The target is a DUF4879 domain-containing protein from Campylobacterales.

Target sequence: MANFDKALEAMKKAYEANKNNNKAMKAPAPAVYYVAVLGVVSEQGGREELAENQTATNNDHGGNPFVVHTLVLGYGGGSNDRAKFAGNEAVQLSSEGMDYTGDNIIDGWYDIWDISKPANSSGTFEFTSRSINAPGNSMSTSIQIR

Starting minibinder: MKFSKFEIRFLYYYFKDTIEEYEMGLGVTEKDVRETFDYLTSKFNEEEKELFYEFLEKDGYGDILKKLL

Structure prediction before any mutation:
């Protein structure tokens, strides 16, 4: 719960810092400007919400289900997002566009990643989102899942 | 009012993600959905609740909302 509030504040800060950039005024949605790992849900560790800049989970995770939630702000999402866990490609279960301003233009993406296969209980989770409207522009983040 | 319309929409998408996890069987229970709903709405005044509920209804979660209320 406290991590949720801190994650919300970090996401709002990133949005506010970027909304006054002129690139949002030239395109329906800006290039990717913020990525985060929001949480982990697993059979062994339950549901854990992550704070901004948290470098490792507090809970030990593993089993099946074993999923990770990621956030993108900007014009990424879907096939422009990739994740790895312990060196293996994660399976994208969903990628849902978000319209925070209500103008029918997607502002960001929530993704859900299955990392239950191969059967690893710990390792580095790496997430990368590539901008649709600025090819070659991408942002990455990582976290150690225990 | 503590929350702008933008902030309520942000919290709505977070709750929507929780509903999706429950519906997909990803380790999230009906109890988790209720606890998340109660936690988020406990932060809202009546105007903020109405807006949050409006977002849920517009996206087709009216039946879930009825169960939670």
């Amino acid at each position: 719960m406290a991590n949720f509030d801190k994650a919300l504040e970090a996401m709002k800060k990133a949005y506010e810092a970027n909304k006054n950039n002129n690139k949002a005024m030239k395109a329906p949605a800006p290039a990717v400007y913020y990525v985060a790992v929001l949480g982990v849900v697993s059979e062994q560790g339950g549901r854990e919400e992550l704070a901004e800049n948290q470098t490792a989970t507090n809970n030990d995770h593993g089993g099946n289900p074993f999923v990770v939630h990621t956030l993108v702000l900007g014009y990424g999402g879907g096939s422009n997002d990739r994740a790895k866990f312990a060196g293996n490609e994660a399976v994208q279960l969903s990628s849902e566009g978000m319209d925070y301003t209500g103008d029918n233009i997607i502002d960001g993406w929530y993704d859900i990643w299955d990392i239950s296969k191969p059967a690893n209980s710990s390792g580095t989770f790496e997430f990368t989102s590539r901008s649709i409207n600025a090819p070659g522009n991408s942002m990455s983040t990582s976290i150690q899942i225990r | 009012m503590k929350f702008s319309k933008f902030e309520i929409r942000f919290l709505y998408y977070y709750f929507k993600d929780t509903i999706e996890e429950y519906e997909m069987g990803l380790g999230v229970t009906e109890k988790d959905v209720r606890e998340t709903f109660d936690y988020l709405t406990s932060k809202f005044n009546e105007e903020e609740k109405e807006l949050f509920y409006e977002f849920l209804e517009k996206d087709g979660y009216g039946d879930i909302l009825k169960k939670l209320l």

All structures and effects on binding described here are computed rather than measured, and they may be mistaken.

Problem: The starting design has no reliable pose on the target, so its residues have no assignable contacts. What does Lys43Arg, in the binder's second helix, do?

Solution: It ranks about the same, and the start remains the running best. The swap preserves a long, positive side chain, and the pose stays uncertain.

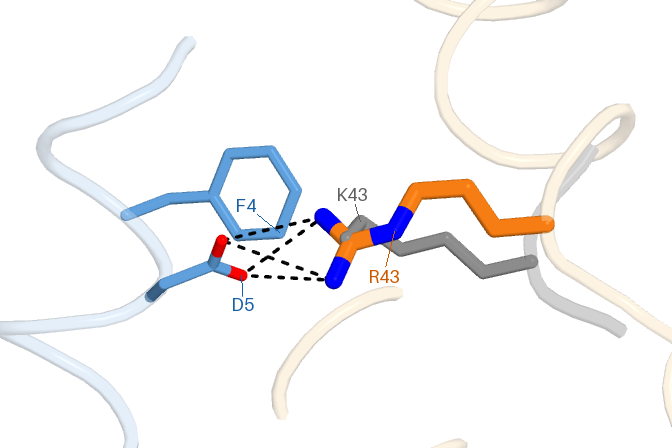
Lys43Arg near target Phe4 and Asp5, with the old side chain in gray, the new one in orange and target residues in blue. Throughout, dashed lines are the polar contacts of just the one model drawn; the description keeps to bonds found in a majority of the models.

Problem: What about Phe6Trp + Gly27Met + Tyr39Met, in the first helix, a loop and the second helix respectively?

Solution: This variant ranks worse. It adds bulk at positions 6 and 27, but without a dependable pose, contacts cannot explain the result.

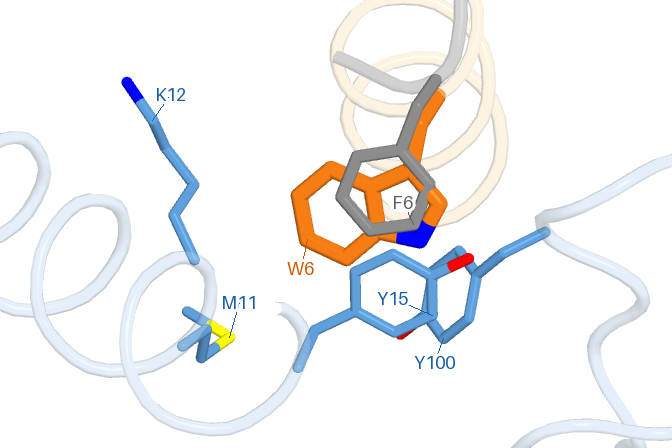
Phe6Trp beside target Met11, Lys12, Tyr15 and Tyr100.

Problem: How does Tyr13Arg, alone in the first helix, fare?

Solution: Worse than the start. The binder's placement is still unresolved, though the result hints that tyrosine suits this position more than a flexible, charged chain does.

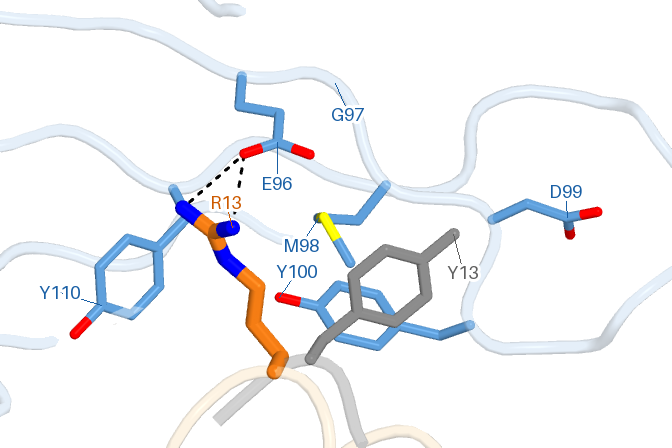
Tyr13Arg with target Glu96, Met98, Asp99, Tyr100 and Tyr110.

Problem: Phe6Asp + Leu26Ala + Tyr39Arg puts a charge in each of the first two helices and shortens a loop side chain. What follows?

Solution: The variant ranks worse and finds no clear placement. Giving up so much nonpolar surface may hurt, but the three effects cannot be separated.

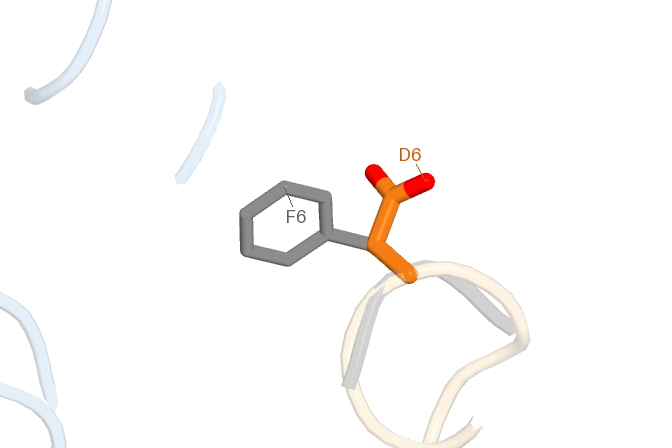
Phe6Asp, with the old binder laid onto the new pose and no target residue near enough to draw.

Problem: What happens with an uncharged replacement in the first helix, Tyr13Met?

Solution: It also ranks worse, again with no settled pose. Added charge cannot explain both results at position 13, so losing the tyrosine may be what matters.

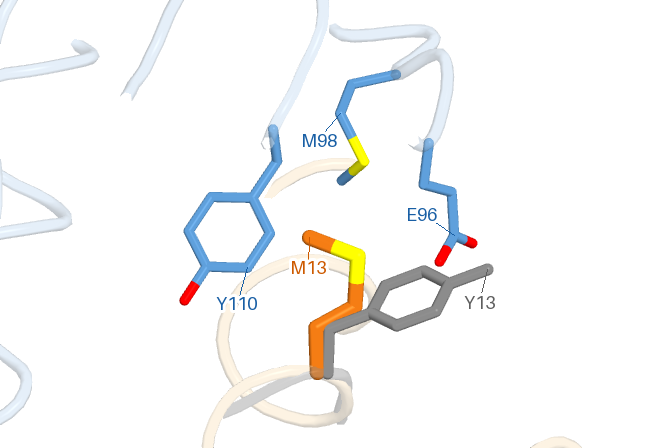
Tyr13Met near target Glu96, Met98 and Tyr110, with the old binder laid onto the new pose.

Problem: Phe6Leu + Phe10Val + Tyr13Phe alters three aromatic residues along the first helix. How does it compare with the start?

Solution: It ranks worse. The pose remains too doubtful to show which mutation is responsible.

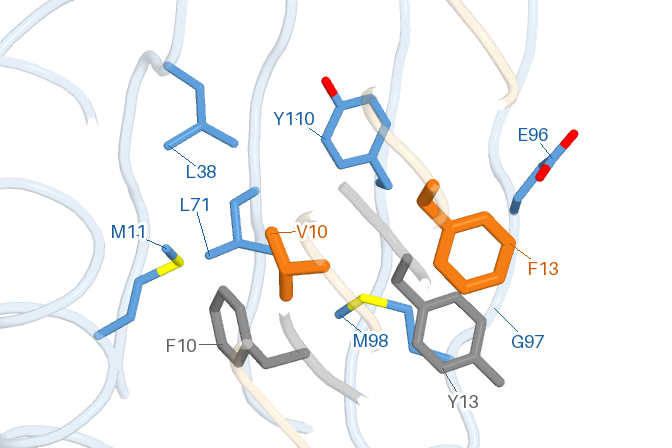
Phe10Val and Tyr13Phe with target Met11, Leu38, Leu71, Met98 and Tyr110.

Problem: Asp17His + Glu20Arg replaces two acidic residues farther along the first helix. What is the effect?

Solution: The pair ranks better and becomes the running best, now with a defined pose. His17 rests against target His69, Tyr110 and Ile112, while Arg20 just grazes target Glu96. A histidine ring plausibly suits that aromatic and nonpolar patch more than a carboxylate does, and arginine may relieve repulsion from Glu96. Either or both could account for the gain.

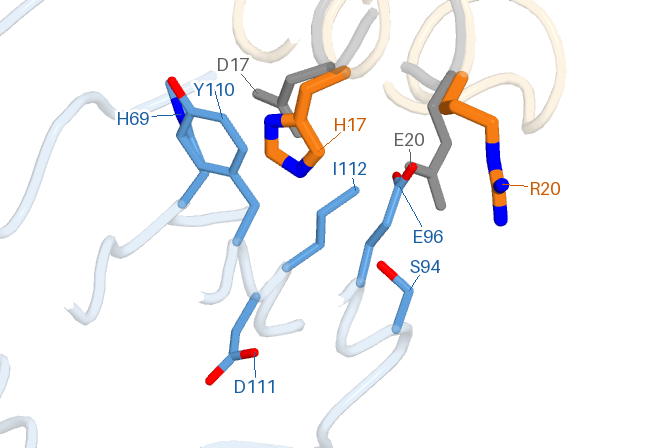
Asp17His and Glu20Arg with target His69, Glu96, Tyr110 and Ile112.

Problem: In the second helix, binder Thr36 and Tyr39 both touch target Met1 and hydrogen bond to target Arg47 and Asp5 respectively. Binder Phe3, in a loop, has no consistent contact. What does Phe3Gln + Thr36Tyr + Tyr39Asp do?

Solution: It ranks worse, and the pose becomes uncertain again. Disrupted hydrogen bonds, or an aspartate placed near the target's own Asp5, are possible causes.

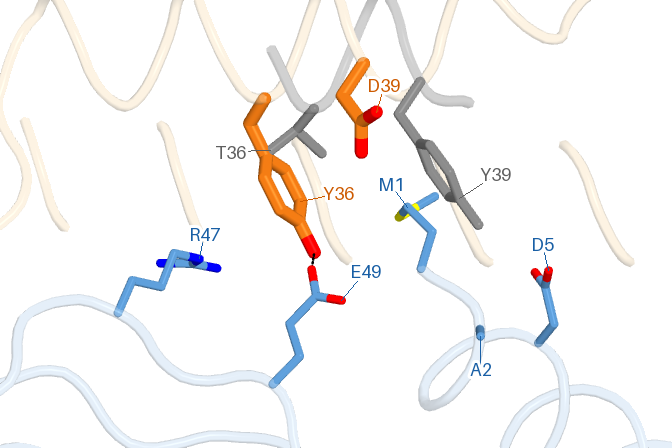
Thr36Tyr and Tyr39Asp with target Met1, Ala2, Asp5, Arg47 and Glu49.

Problem: Binder Glu21, in the first helix, brushes target Val41, His69 and Ile112, and loop residue Leu26 lies against target Val67, Leu93 and Ile112. With Thr36 still meeting target Met1 and Arg47, how does Glu21Met + Leu26Phe + Thr36Asn fare?

Solution: It ranks better, and all three mutations carry forward. Met21 settles against target His69 and Ile112, and Phe26 keeps the leucine's partners. Asn36 hydrogen bonds to the backbone of target Ala2 and touches target Phe4.

Elsewhere, binder Phe3 and Glu7 reach target Leu8, and binder Phe6 trades target Lys12 for Thr101. Binder Tyr14 and Thr18 lose their hydrogen bonds to target Arg47. Fuller nonpolar coverage of the target's strands may outweigh these losses, though no single mutation is isolated.

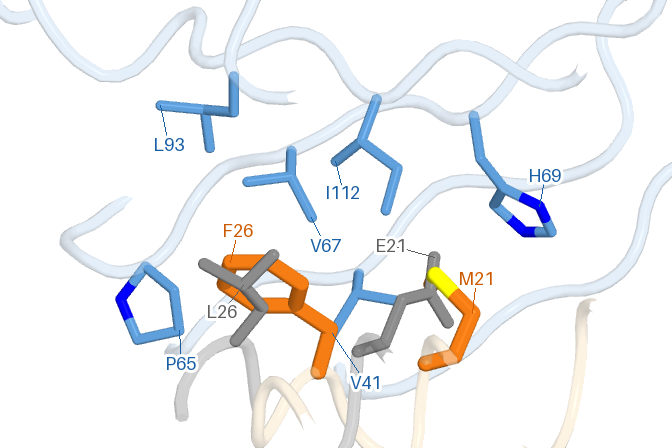
Leu26Phe and Glu21Met with target Val41, Pro65, Val67, His69, Leu93 and Ile112.

Problem: In the binder's loop, Phe26 covers target Val67, Leu93 and Ile112, and Val28 leans on target Arg47. Glu35, in the second helix, skims target Met1. What comes of Phe26Ile + Val28Asp + Glu35Val?

Solution: The variant ranks worse. Asp28 forms a salt bridge with target Arg47, Val35 meets Met1, and binder Met24 picks up Leu93. Ile26, however, touches target Val41 and Val67 and no longer reaches Leu93 or Ile112. Losing the broad ring may cost more than the new contacts return.

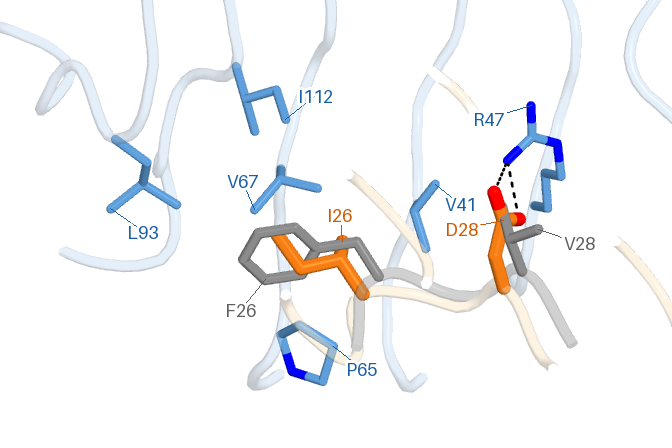
Phe26Ile and Val28Asp with target Val41, Arg47, Val67, Leu93 and Ile112.

Problem: Binder Phe6, early in the first helix, sits against target Tyr15, Tyr100 and Thr101. What does Phe6Leu do alone?

Solution: It ranks better and is kept. Leucine holds the same partners, while binder Phe10 gains target Tyr15 and the backbone of binder Gly27 hydrogen bonds to target Arg47. The smaller side chain may give its neighbor Phe10 room to settle. This mutation was also part of an earlier variant that ranked worse, so a group's result need not apply to each member.

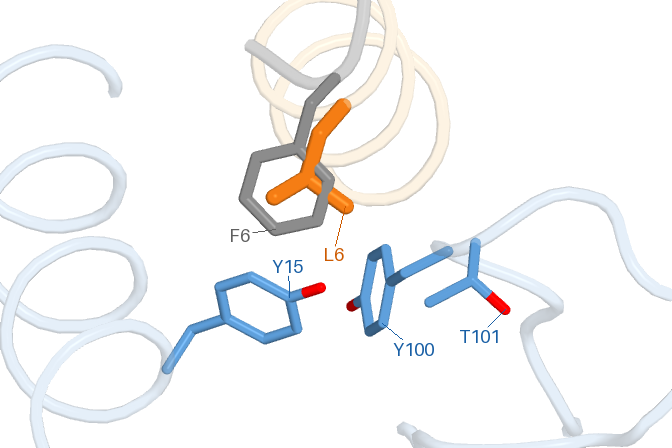
Phe6Leu beside target Tyr15, Tyr100 and Thr101.

Problem: In the first helix, Lys5 has no lasting target contact and Thr18 only grazes target Ala2. How does Lys5Glu + Thr18Ile rank?

Solution: Better, giving a new running best. Ile18 packs against target Ala2 and binder Asn36 adds target Met1, although the Gly27 hydrogen bond disappears. Glu5 stays out of contact. A snugger nonpolar fit at position 18 is a plausible reason, but the charge reversal could contribute too.

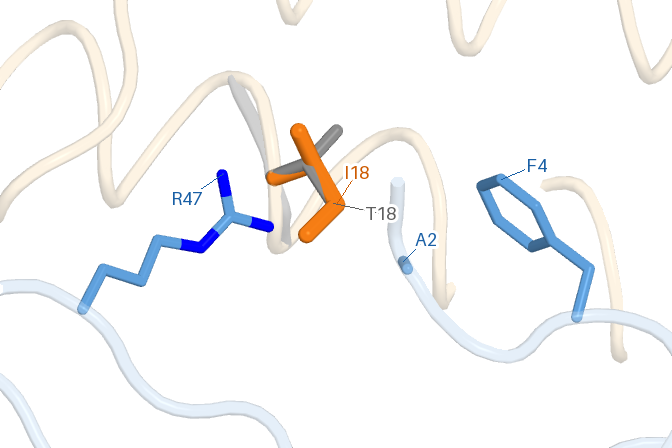
Thr18Ile with target Ala2, Phe4 and Arg47.

Problem: Binder Met21 contacts target His69 and Ile112, and Leu40, in the second helix, contacts target Phe4. What happens with Met21Gln + Leu40Pro?

Solution: This ranks far worse. Gln21 retains only His69, and Pro40 has no stable partner. The first helix shifts its contacts too: Leu6 and Phe10 gain some, but Phe3 and Leu11 lose target Leu8, and Tyr14 loses target Ala7. Proline probably distorts the second helix, and polar glutamine may be a poorer match for Ile112.

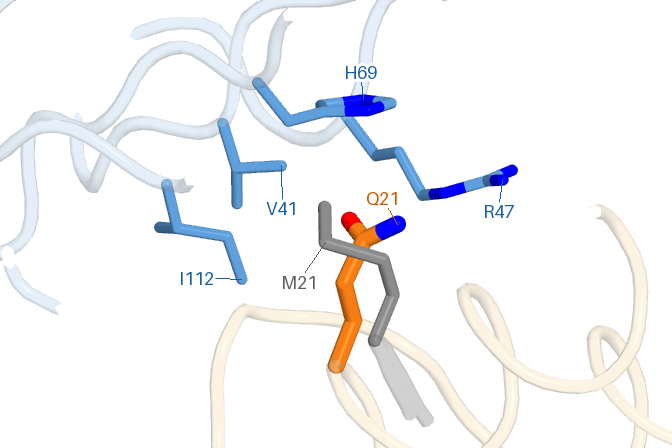
Met21Gln with target Val41, Arg47, His69 and Ile112.

Problem: Binder Tyr13 lies along target Met98, Asp99 and Tyr100. What is the effect of Tyr13Phe, which removes its hydroxyl?

Solution: The variant ranks far worse. The ring keeps Met98 but otherwise moves to target Leu71, Gly108, Trp109 and Tyr110. Binder Tyr12 gains Met98, and binder Tyr39 stops packing against target Asp5. The hydroxyl likely holds the ring by the Asp99 loop, which would fit the poor results for arginine and methionine as well.

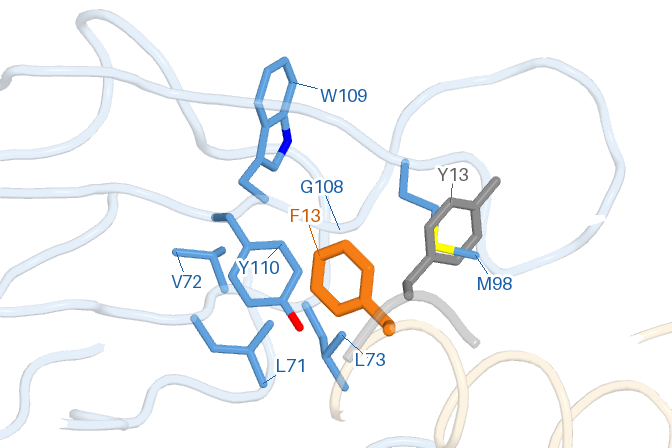
Tyr13Phe with target Leu71, Met98, Gly108, Trp109 and Tyr110.

Problem: Binder Tyr14, in the first helix, touches target Ala2, Phe4, Ala7, Leu38 and Tyr110, while Glu35 hardly reaches target Met1. What about Tyr14Leu + Glu35Phe?

Solution: It ranks far worse than the running best. Leu14 contacts target Phe4, Leu71 and Tyr110, with a backbone hydrogen bond to Tyr110, and Phe35 still only skims Met1. Some contacts appear elsewhere, but binder Leu11 and Asn36 lose target Phe4, and Ile18 loses Ala2. Leucine may be too short to span the target's N-terminal region and its strands as tyrosine does.

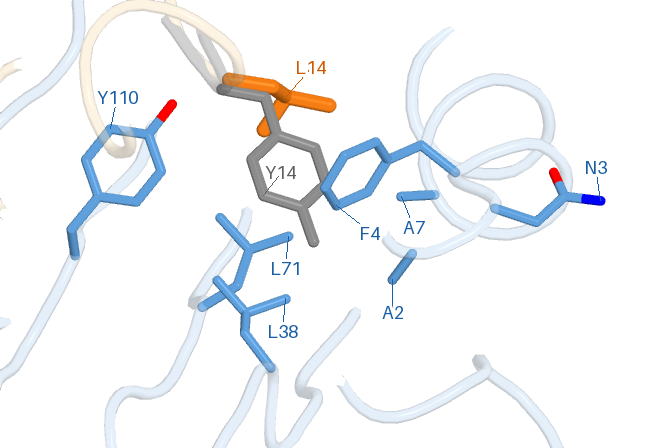
Tyr14Leu with target Ala2, Phe4, Ala7, Leu38, Leu71 and Tyr110.

Problem: Binder Phe10 nestles among target Leu8, Met11, Lys12, Tyr15 and Tyr100, sharing both tyrosines with Leu6. Binder Asn36 engages target Met1, Ala2 and Phe4, and Glu23, in the first helix, has no regular partner. How does Leu6Ile + Phe10Val + Glu23Gln + Asn36Ala fare?

Solution: Far worse, and no trustworthy pose survives. The variant removes a well-surrounded ring and a hydrogen-bonding side chain, and puts two beta-branched residues into a helix. Any of these could contribute.

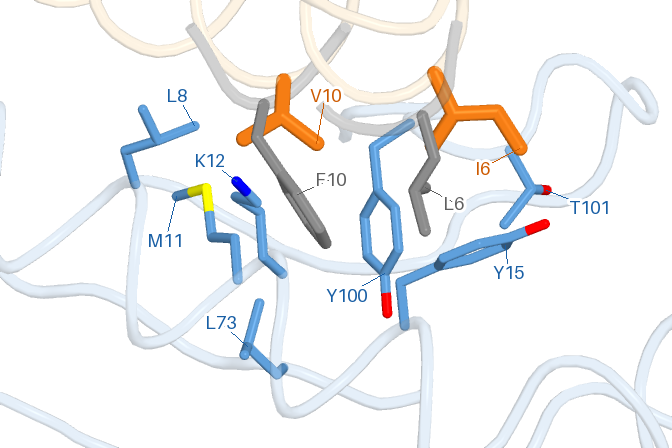
Phe10Val and Leu6Ile with target Leu8, Met11, Lys12, Tyr15 and Tyr100.

Problem: With binder Phe10 in that same pocket and Phe26 against target Pro65, Val67, Leu93 and Ile112, what does Phe10Val + Phe26Leu do?

Solution: This pair also ranks far worse. Val10 no longer reaches target Lys12 or Tyr15, and Leu26 gives up Pro65 and Leu93. Binder Tyr14 and Met24 gain contacts, but Met21 loses target Ile112, Asp32 its salt bridge to target Arg47, and Tyr39 its packing against target Asp5. The smaller side chains probably underfill both sites.

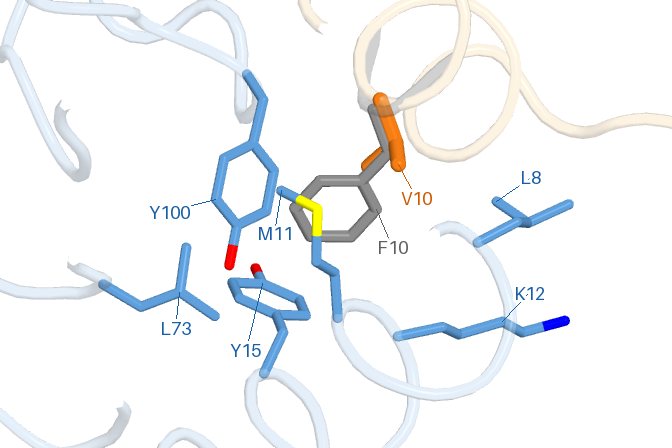
Phe10Val with target Leu8, Met11, Lys12, Tyr15, Leu73 and Tyr100.

Problem: Binder Tyr39 touches target Met1 and hydrogen bonds to Asp5, Leu40 rests on target Phe4, and Phe10 occupies its pocket. What results from Phe10Arg + Tyr39Met + Leu40Trp?

Solution: The design ranks far worse and loses its defined placement. A charge in the largely nonpolar pocket is a likely problem, although the missing tyrosine hydroxyl or the bulky tryptophan may also matter.

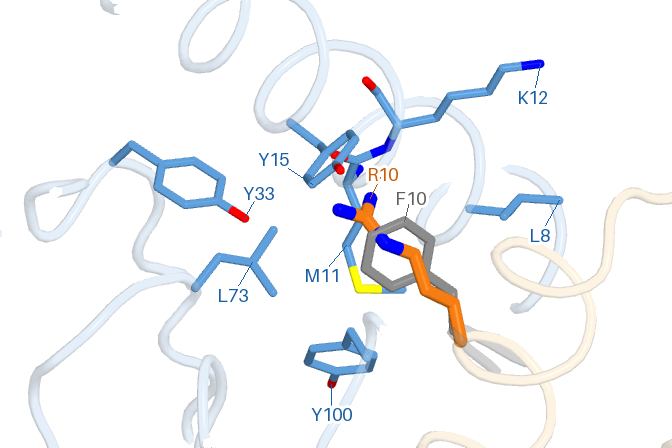
Phe10Arg, laid onto the earlier design's pose, with target Leu8, Met11, Tyr15, Tyr33, Leu73 and Tyr100.

Problem: Binder Lys16 in the first helix, Ser42 in the second, and Glu47 and Phe55 in the third all lack persistent target contacts. What does Lys16Arg + Ser42Lys + Glu47Lys + Phe55Leu do?

Solution: It ranks better, and all four mutations are kept. Arg16 hydrogen bonds to the backbone of target Gly97, and binder Tyr14 gains a hydrogen bond to target Glu49. The other three new residues remain off the interface. Arginine's reach may help, but changes in overall charge or in the binder's own packing cannot be excluded.

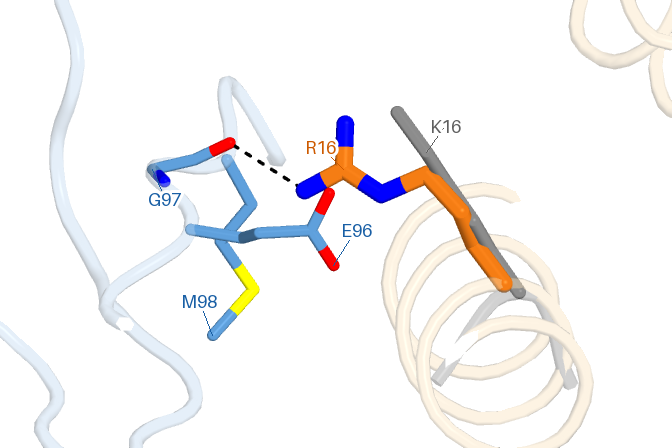
Lys16Arg with target Glu96, Gly97 and Met98.

That variant is the best overall and ranks far better than the start, with a confidently predicted interface. It carries Lys5Glu + Phe6Leu + Lys16Arg + Asp17His + Thr18Ile + Glu20Arg + Glu21Met + Leu26Phe + Thr36Asn + Ser42Lys + Glu47Lys + Phe55Leu.

Final minibinder: MKFSELEIRFLYYYFRHIIRMYEMGFGVTEKDVRENFDYLTKKFNEKEKELFYELLEKDGYGDILKKLL

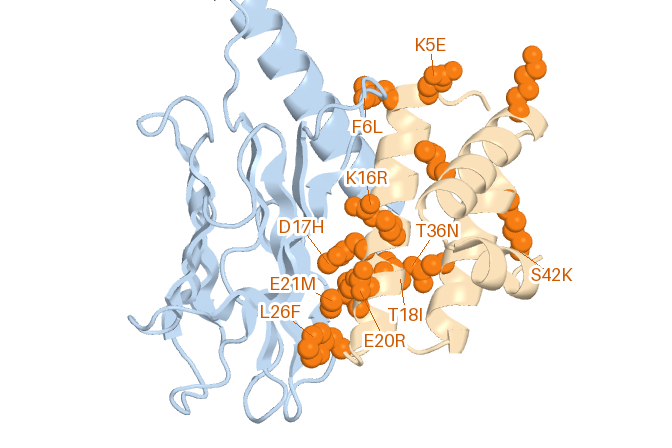
The final complex, with the target in pale blue, the binder in pale orange and side chains that differ from the start as orange spheres.

The predictions favor a binder whose first helix presents three aromatic residues. Phe10 fills the pocket around target Leu8, Met11, Tyr15 and Tyr100. Tyr13 lies along target Met98 and hydrogen bonds to the backbone of Asp99. Tyr14 links target Phe4 and Tyr110 while hydrogen bonding to Glu49. The evidence is most direct for Tyr13, the one tested by single mutations.

Around this core, the models prefer nonpolar side chains sized to their sites: leucine at 6, isoleucine at 18, methionine at 21, and phenylalanine at 26 over target Val67, Leu93 and Ile112. Polar residues have specific partners, with His17 meeting target His69, Arg16 the backbone of target Gly97, and Arg20 forming a salt bridge with target Glu96. The second helix holds the target's N-terminal region through hydrogen bonds from Asn36 and Tyr39, packing from Leu40, and a salt bridge from Lys43 to target Asp5.

The predictions disfavor removing the hydroxyl at 13. Judging from combined mutations, they also disfavor shrinking the rings at 10, 14 or 26, putting charge at 10, replacing Tyr39, and introducing proline into the second helix.